The starting design is a nanobody of 118 residues, set against a putative pterin-4-alpha-carbinolamine dehydratase from unclassified Alphaproteobacteria.

Target sequence: MNNFKNQKCKPCSTKTPKMENSEIRKNLFLLNNWALNDSKDMIYKKFKFKNFSDSLNFVNLVGALAENEGHHPDISLGYGYCLIMIHTHAIKGLSLNDFILATKIDTINLD

Starting nanobody: QVQLVEYGGGSVQAGGYLRLSCVASGSISRILYMGWYRQAPGKERELVASIVVEVSIKYADSVKGRFTISRDNAKNTVYLQMNSLKPEDTAVYYCAAYIRSGGIYFYWGQGTQVTVSS

Modelled complex:
């Protein structure tokens, strides 16, 4: 069972070790429909909505969450969708923060 | 139609406490974000505390350790417990929320005055 939603993102530096491939696959399996890019340094998910206004408001919620956690995604926004892309820029790879943030973003869409 | 109403404002001496509540009413599926903001005369509105669903809480540095945000989903209510109040906490306090109600919508409350005298 995934416990990322109860954790807090921690500051990262260039000295933070990047997550190894086996741990990436383990943590990715615990997420809900997030994908790994070919370079294994980013996870991403596309969220769909009925219109642009819902997409924009979802993006603002993700922004509030990212600011609270101190860890920030790249976001692509369009009519009826947004693509959330999470990576740890300081290490050019993945850290625990990426999975914590992904899990918390998913909780915004739970009913 | 959703409406936010703040309760619990008032006057208190320094060192005292107040508990604010923000009650959301109307056709609500889920509160996705609730923030407490404050605005003192001549100052910009500032974030005091926020909660994103049940998974992320943030406080302004000036209130950490003294203020606590919490929520009661059954009552569609978010609270701000304010302890060890200081004169610089004097402001109009507003709640704001993103609410799922068919779509996702953003609302402000009308504000409640908090006055802390020395």
């Amino acid at each position: 069972m995934n416990n990322f939603k109860n954790q807090k993102c921690k500051p990262c530096s260039t000295k933070t070790p990047k997550m190894e491939n086996s741990e990436i696959r383990k943590n990715l399996f615990l997420l809900n429909n997030w994908a790994l890019n070919d370079s294994k340094d980013m996870i991403y998910k596309k969220f769909k909505f009925k219109n642009f206004s819902d997409s924009l408001n979802f993006v603002n919620l993700v922004g509030a969450l990212a600011e609270n956690e101190g860890h920030h995604p790249d976001i692509s926004l369009g009519y009826g969708y947004c693509l959330i892309m999470i990576h740890t820029h300081a290490i050019k790879g993945l850290s625990l923060n990426d999975f914590i943030l992904a899990t918390k973003i998913d909780t915004i869409n739970l009913d | 139609q959703v409406q936010l109403v703040e309760y619990g404002g008032g006057s208190v001496q320094a060192g005292g406490y107040l508990r604010l509540s923000c009650v959301a009413s109307g056709s609500i599926s889920r509160i996705l974000y609730m923030g407490w903001y404050r605005q003192a005369p001549g100052k910009e509105r500032e974030l005091v505390a926020s909660i994103v669903v049940e998974v992320s809480i943030k406080y302004a540095d000036s209130v950490k350790g003294r203020f606590t945000i919490s929520r009661d989903n059954a009552k569609n209510t978010v609270y701000l417990q304010m302890n060890s109040l200081k004169p610089e906490d004097t402001a109009v306090y507003y709640c704001a929320a993103y609410i799922r109600s068919g779509g996702i919508y953003f609302y402000w409350g009308q504000g409640t005055q908090v006055t802390v005298s020395s």

All three CDR loops meet a largely helical face of the target. CDR1 lies over the target's Leu61 and Ala64, CDR2 stretches from Asn68 to Lys104 and Thr107, and CDR3 rests near Asp54, Asn57 and Asn60. Residues are numbered sequentially along each chain, without an antibody numbering scheme.

Every structure and binding effect here is computed, and none has been measured. Each trial makes one mutation in the parent sequence, meaning the best design so far.

## Trial 1: V53W

With V53W, the binder is predicted to bind the target about as tightly as before. Val53 in CDR2 only grazes the target's Thr107 and Ile108, and the much larger tryptophan does no more. Elsewhere, the binder's Arg100 gains a hydrogen bond to the backbone of Asn109, while Val52, Val55 and Ile104 lose some contact. The extra bulk seems to buy nothing, and Val53 stays.

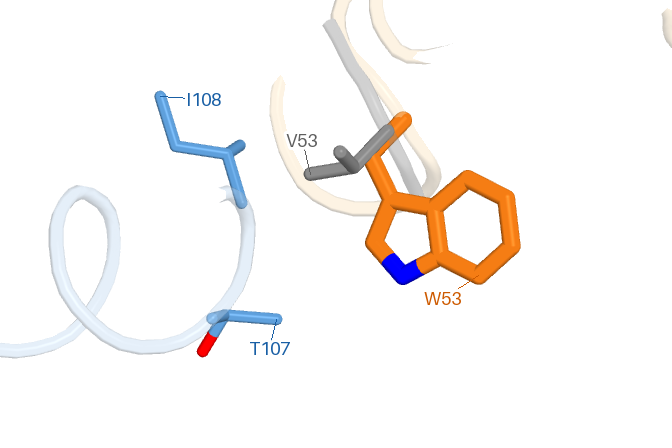
V53W beside the target's Thr107 and Ile108, with the old side chain in gray, the new one in orange and target residues in blue. These views use one predicted model apiece and draw its polar contacts as dashes; only those that persist from model to model count as bonds in the text.

## Trial 2: R100N

With R100N applied, predicted binding is sharply reduced. Arg100 in CDR3 donates a hydrogen bond to the backbone of the target's Ile108, and with asparagine the binder has no reliable pose. Asparagine can donate hydrogen bonds too, but probably lacks the reach, and it gives up the positive charge.

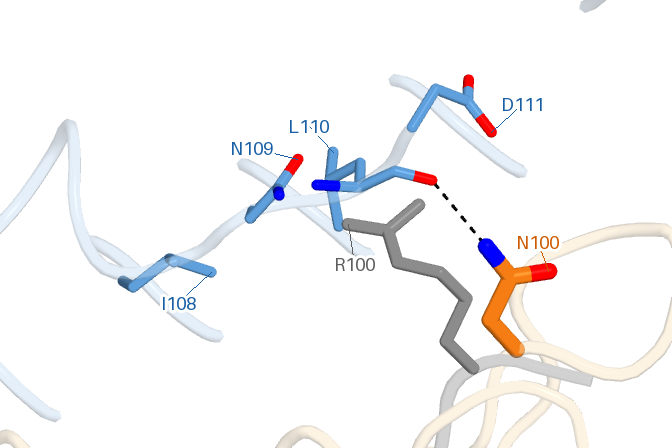
R100N with the target's Ile108, Asn109, Leu110 and Asp111.

## Trial 3: G103L

With G103L in place, the binder is expected to underperform the parent sequence. Gly103 in CDR3 brushes the target's Lys50 and Asp54, and leucine merely brushes Asn51 and Asp54. The binder's Val52 picks up Ala64, but Ile104 loses its backbone hydrogen bond to Asp54. Glycine's flexibility may help the loop present that backbone.

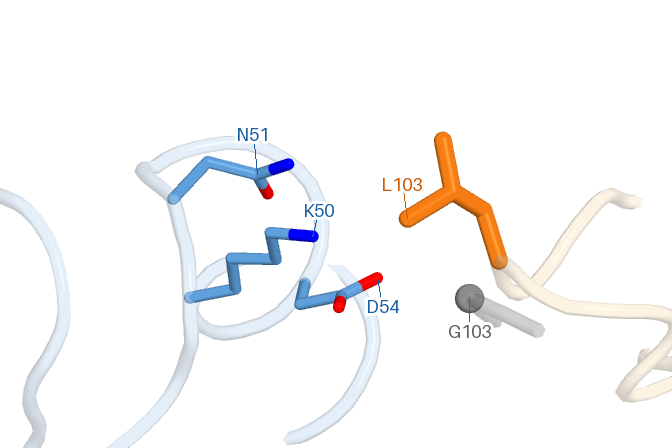
G103L near the target's Lys50, Asn51 and Asp54.

## Trial 4: V55W

Bearing V55W, the binder has roughly unchanged predicted affinity. Val55 in CDR2 packs against the target's Lys5, Lys104 and Thr107, and its backbone hydrogen-bonds to Lys104. Tryptophan keeps Lys5 and Thr107 but lets go of Lys104. New hydrogen bonds from the binder's Arg30 to the Ile108 backbone and from the Ser56 backbone to Asn68 may compensate. Valine is retained.

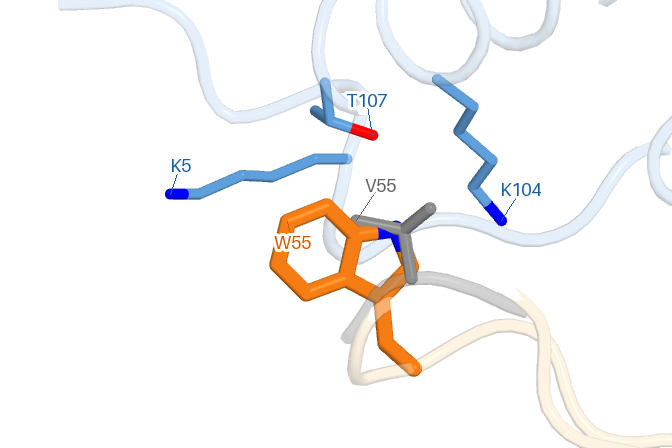
V55W against the target's Lys5, Lys104 and Thr107.

## Trial 5: Y98N

With Y98N, the modelled binder appears to bind far less tightly. Tyr98 in CDR3 lies across the target's Asn57, Asn60 and Leu61, and the mutant cannot be placed with confidence. A small amide presumably cannot cover this stretch of helix as a broad aromatic ring does.

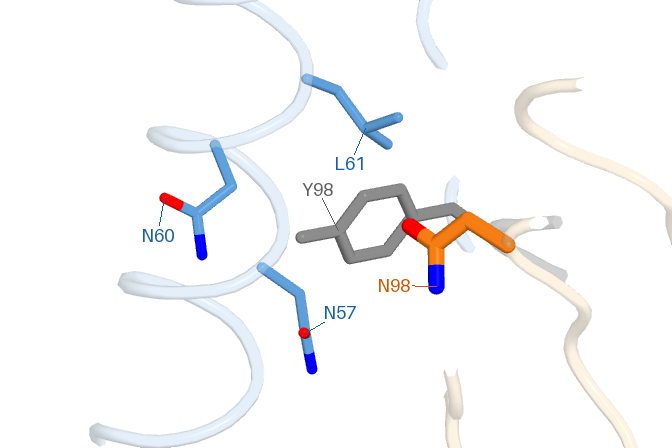
Y98N over the target's Asn57, Asn60 and Leu61.

## Trial 6: S56R

With S56R applied, computed binding drops steeply. Ser56 in CDR2 hydrogen-bonds to the target's Asn68 and Glu69. Arginine might look like a natural partner for the glutamate, yet no dependable pose emerges. The likely problem is size, since a small hydroxyl fits close to the helix where a long side chain may not.

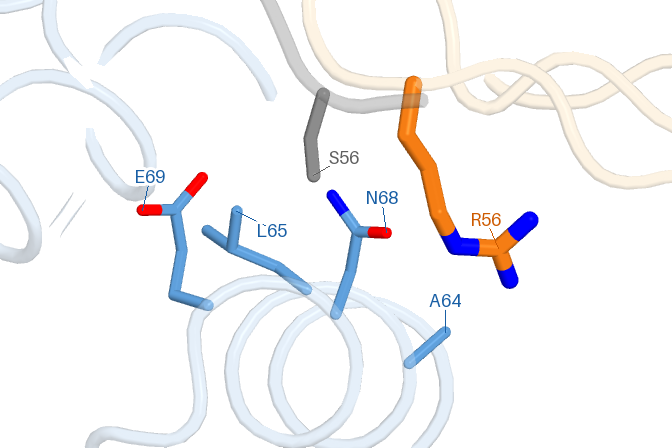
S56R beside the target's Ala64, Leu65, Asn68 and Glu69.

## Trial 7: I104D

With I104D in place, the binder is predicted to fall far behind the parent sequence. Ile104 in CDR3 packs against the target's Asn57, and its backbone hydrogen-bonds to Asp54 and Asn57. The mutant's placement is uncertain. Aspartate has the same backbone, but it removes a nonpolar surface and brings negative charge toward the target's Asp54, and either change could unseat the loop.

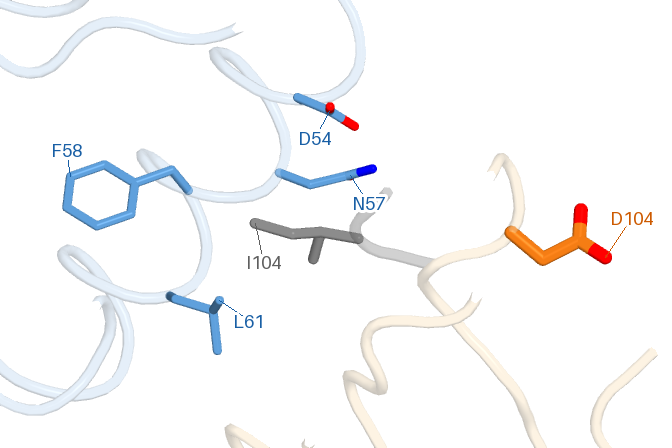
I104D, laid onto the parent's pose, with the target's Asp54, Asn57, Phe58 and Leu61.

## Trial 8: S50A

Bearing S50A, the binder is expected to bind less strongly. Ser50 in CDR2 hydrogen-bonds to the target's Asn68, and the alanine version has no well-defined pose. Alanine is simply serine without the hydroxyl, which suggests that this polar contact matters.

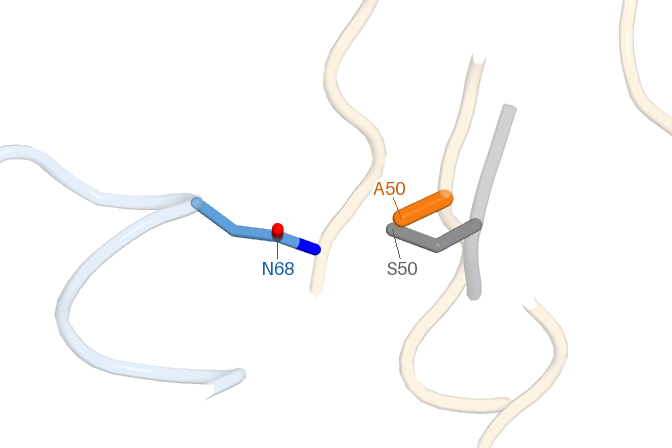
S50A next to the target's Asn68.

## Trial 9: Y33L

With Y33L, predicted binding is much weaker. Tyr33 in CDR1 covers the target's Leu61 and Ala64, and leucine leaves the binder without a convincing pose. Since leucine is also hydrophobic, this patch seems to need something more, perhaps the length and flat face of the ring.

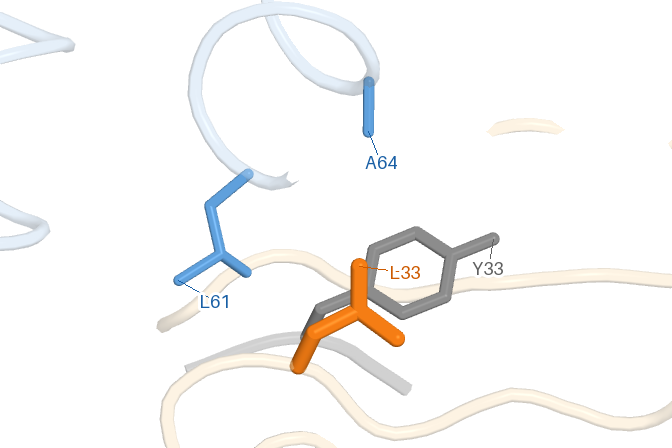
Y33L facing the target's Leu61 and Ala64.

## Trial 10: S50N

With S50N applied, predicted binding is enhanced. Asparagine keeps serine's hydrogen bond to the target's Asn68, while the binder's Val55 slips off Lys5. These contacts alone do not explain the gain, though a longer side chain that both donates and accepts hydrogen bonds may meet Asn68 at a better angle. Together with S50A, this points to a need for a polar partner here. S50N joins the parent sequence.

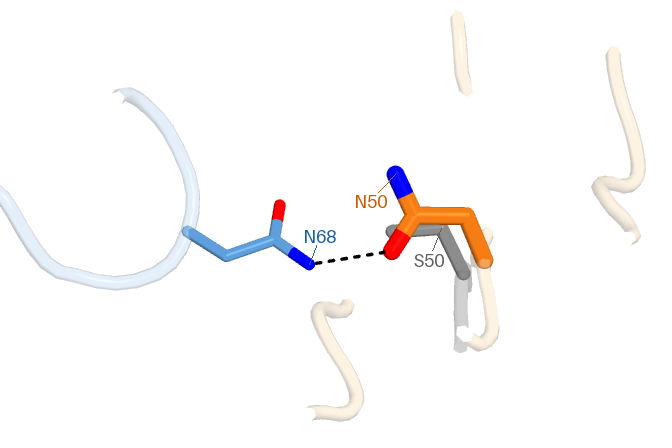
S50N next to the target's Asn68.

## Trial 11: E54D

With E54D in place, the binder is computed to outperform the parent sequence. In the current parent, Glu54 in CDR2 forms a salt bridge with the target's Lys5, which the shorter aspartate hardly reaches. Meanwhile, the binder's Ser56 recovers a hydrogen bond to Glu69. A weakened salt bridge is no obvious reason for improvement, but aspartate may let the loop settle better while keeping its charge. E54D is carried forward.

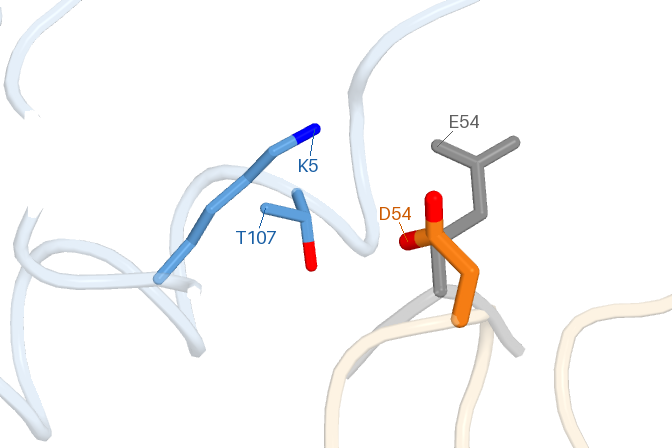
E54D near the target's Lys5 and Thr107.

## Trial 12: V52I

Bearing V52I, the binder is predicted to bind more strongly. Val52 in CDR2 now sits against the target's Ala64 and Leu65, and isoleucine keeps both while extending to Ile108. The added carbon probably fills the nonpolar space between these helices, enough to outweigh the binder's Ser56 losing its bond to Glu69 again. The parent sequence now carries S50N, E54D and V52I.

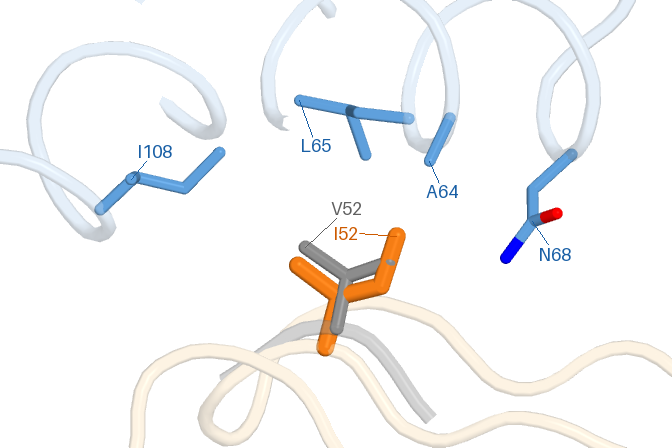
V52I among the target's Ala64, Leu65, Asn68 and Ile108.

## Trial 13: I52T

With I52T, the modelled binder appears to bind much less tightly. Isoleucine's packing against the target's Ala64, Leu65 and Ile108 gives way to an unresolved pose. Threonine branches next to the backbone as valine and isoleucine do, but it is short and carries a hydroxyl, which likely suits these nonpolar neighbors poorly.

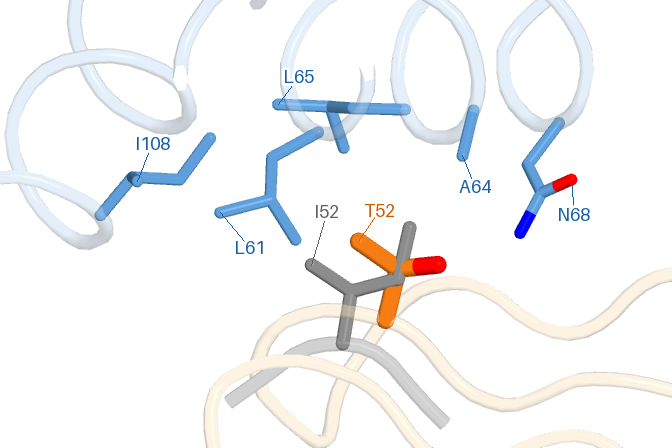
I52T among the target's Leu61, Ala64, Leu65, Asn68 and Ile108.

## Trial 14: I52L

With I52L applied, expected binding is greatly reduced. Leucine still touches the target's Ala64 and Leu65 but misses Ile108, and the binder's Val53 loses its own packing against Ile108. Valine at position 52 also missed Ile108 just before V52I, so that contact may not be the whole story. Leucine has isoleucine's atoms but branches farther out, which suggests that shape is critical.

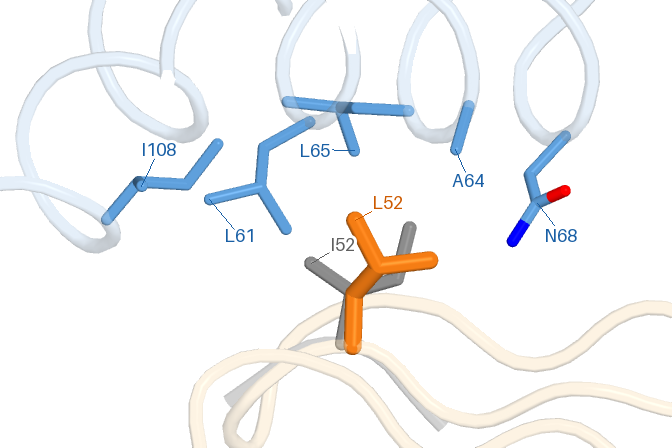
I52L among the target's Leu61, Ala64, Leu65, Asn68 and Ile108.

## Trial 15: K58R

With K58R in place, the binder roughly matches the parent sequence in predicted binding. Lys58 in CDR2 leans on the target's Asn68, and arginine does the same. Either long, positive side chain seems adequate, and lysine stays.

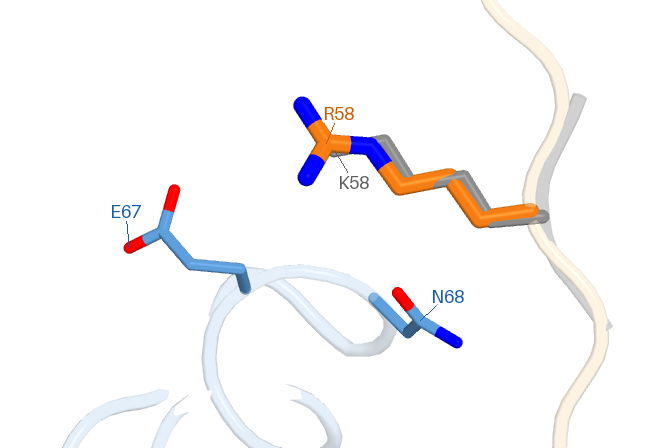
K58R beside the target's Glu67 and Asn68.

## Trial 16: L32S

Bearing L32S, the binder is computed to bind less strongly. Leu32 in CDR1 packs against the target's Leu61, and serine keeps that contact with less nonpolar surface to offer. The binder's Ile52 also loses Ile108, and a new backbone hydrogen bond from Gly102 to the target's Lys50 apparently cannot make up the difference. Leucine remains.

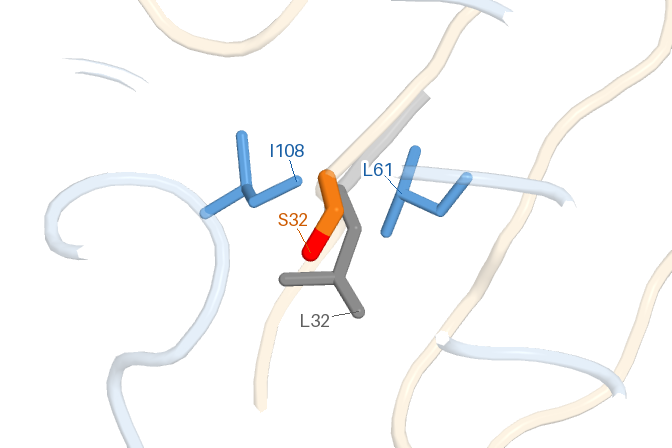
L32S near the target's Leu61 and Ile108.

## The final design and what the target wants

The best design combines S50N, V52I and E54D, all in CDR2. Its predicted binding is far better than that of the starting nanobody, and its interface is modelled with confidence. In this model, the binder's Asp54 does form a salt bridge with the target's Lys5, so that contact appears sensitive to small shifts in pose.

Final sequence: QVQLVEYGGGSVQAGGYLRLSCVASGSISRILYMGWYRQAPGKERELVANIIVDVSIKYADSVKGRFTISRDNAKNTVYLQMNSLKPEDTAVYYCAAYIRSGGIYFYWGQGTQVTVSS

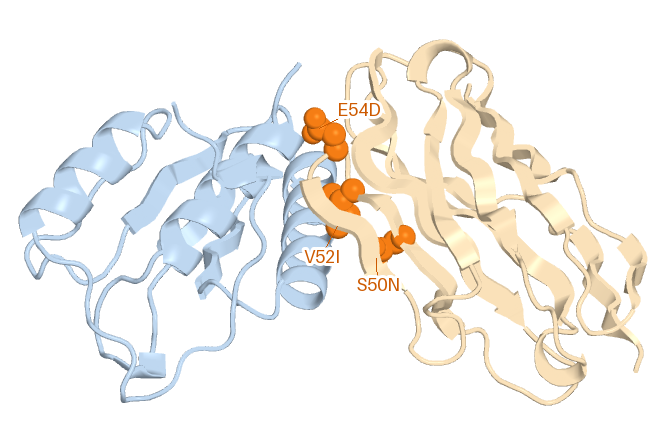
The final complex, with the target in pale blue, the binder in pale orange and the side chains that differ from the start as orange spheres.

The predictions favor a closely fitted nonpolar center over the target's Leu61, Ala64, Leu65 and Ile108. On the binder, that means tyrosines at positions 33 and 98, leucine at 32 and isoleucine at 52, where hydrophobic character and shape both seem to count.

Around that center, they favor polar groups of the right length: Asn50 and the small Ser56 toward the target's Asn68, and aspartate at 54 near Lys5. In CDR3, the preferred residues are Gly103 and the nonpolar Ile104, whose backbone bonds to the target's Asp54 and Asn57. Arg100 is also favored, although it makes no clear contact in the final model.

Binder positions 53 and 55 tolerate tryptophan, and 58 tolerates arginine, without predicted benefit. The changes to avoid are replacing either tyrosine with a smaller residue, shortening Arg100, crowding position 56 or 103, removing the polar group at 50, putting threonine or leucine at 52 or serine at 32, and placing a negative charge at 104.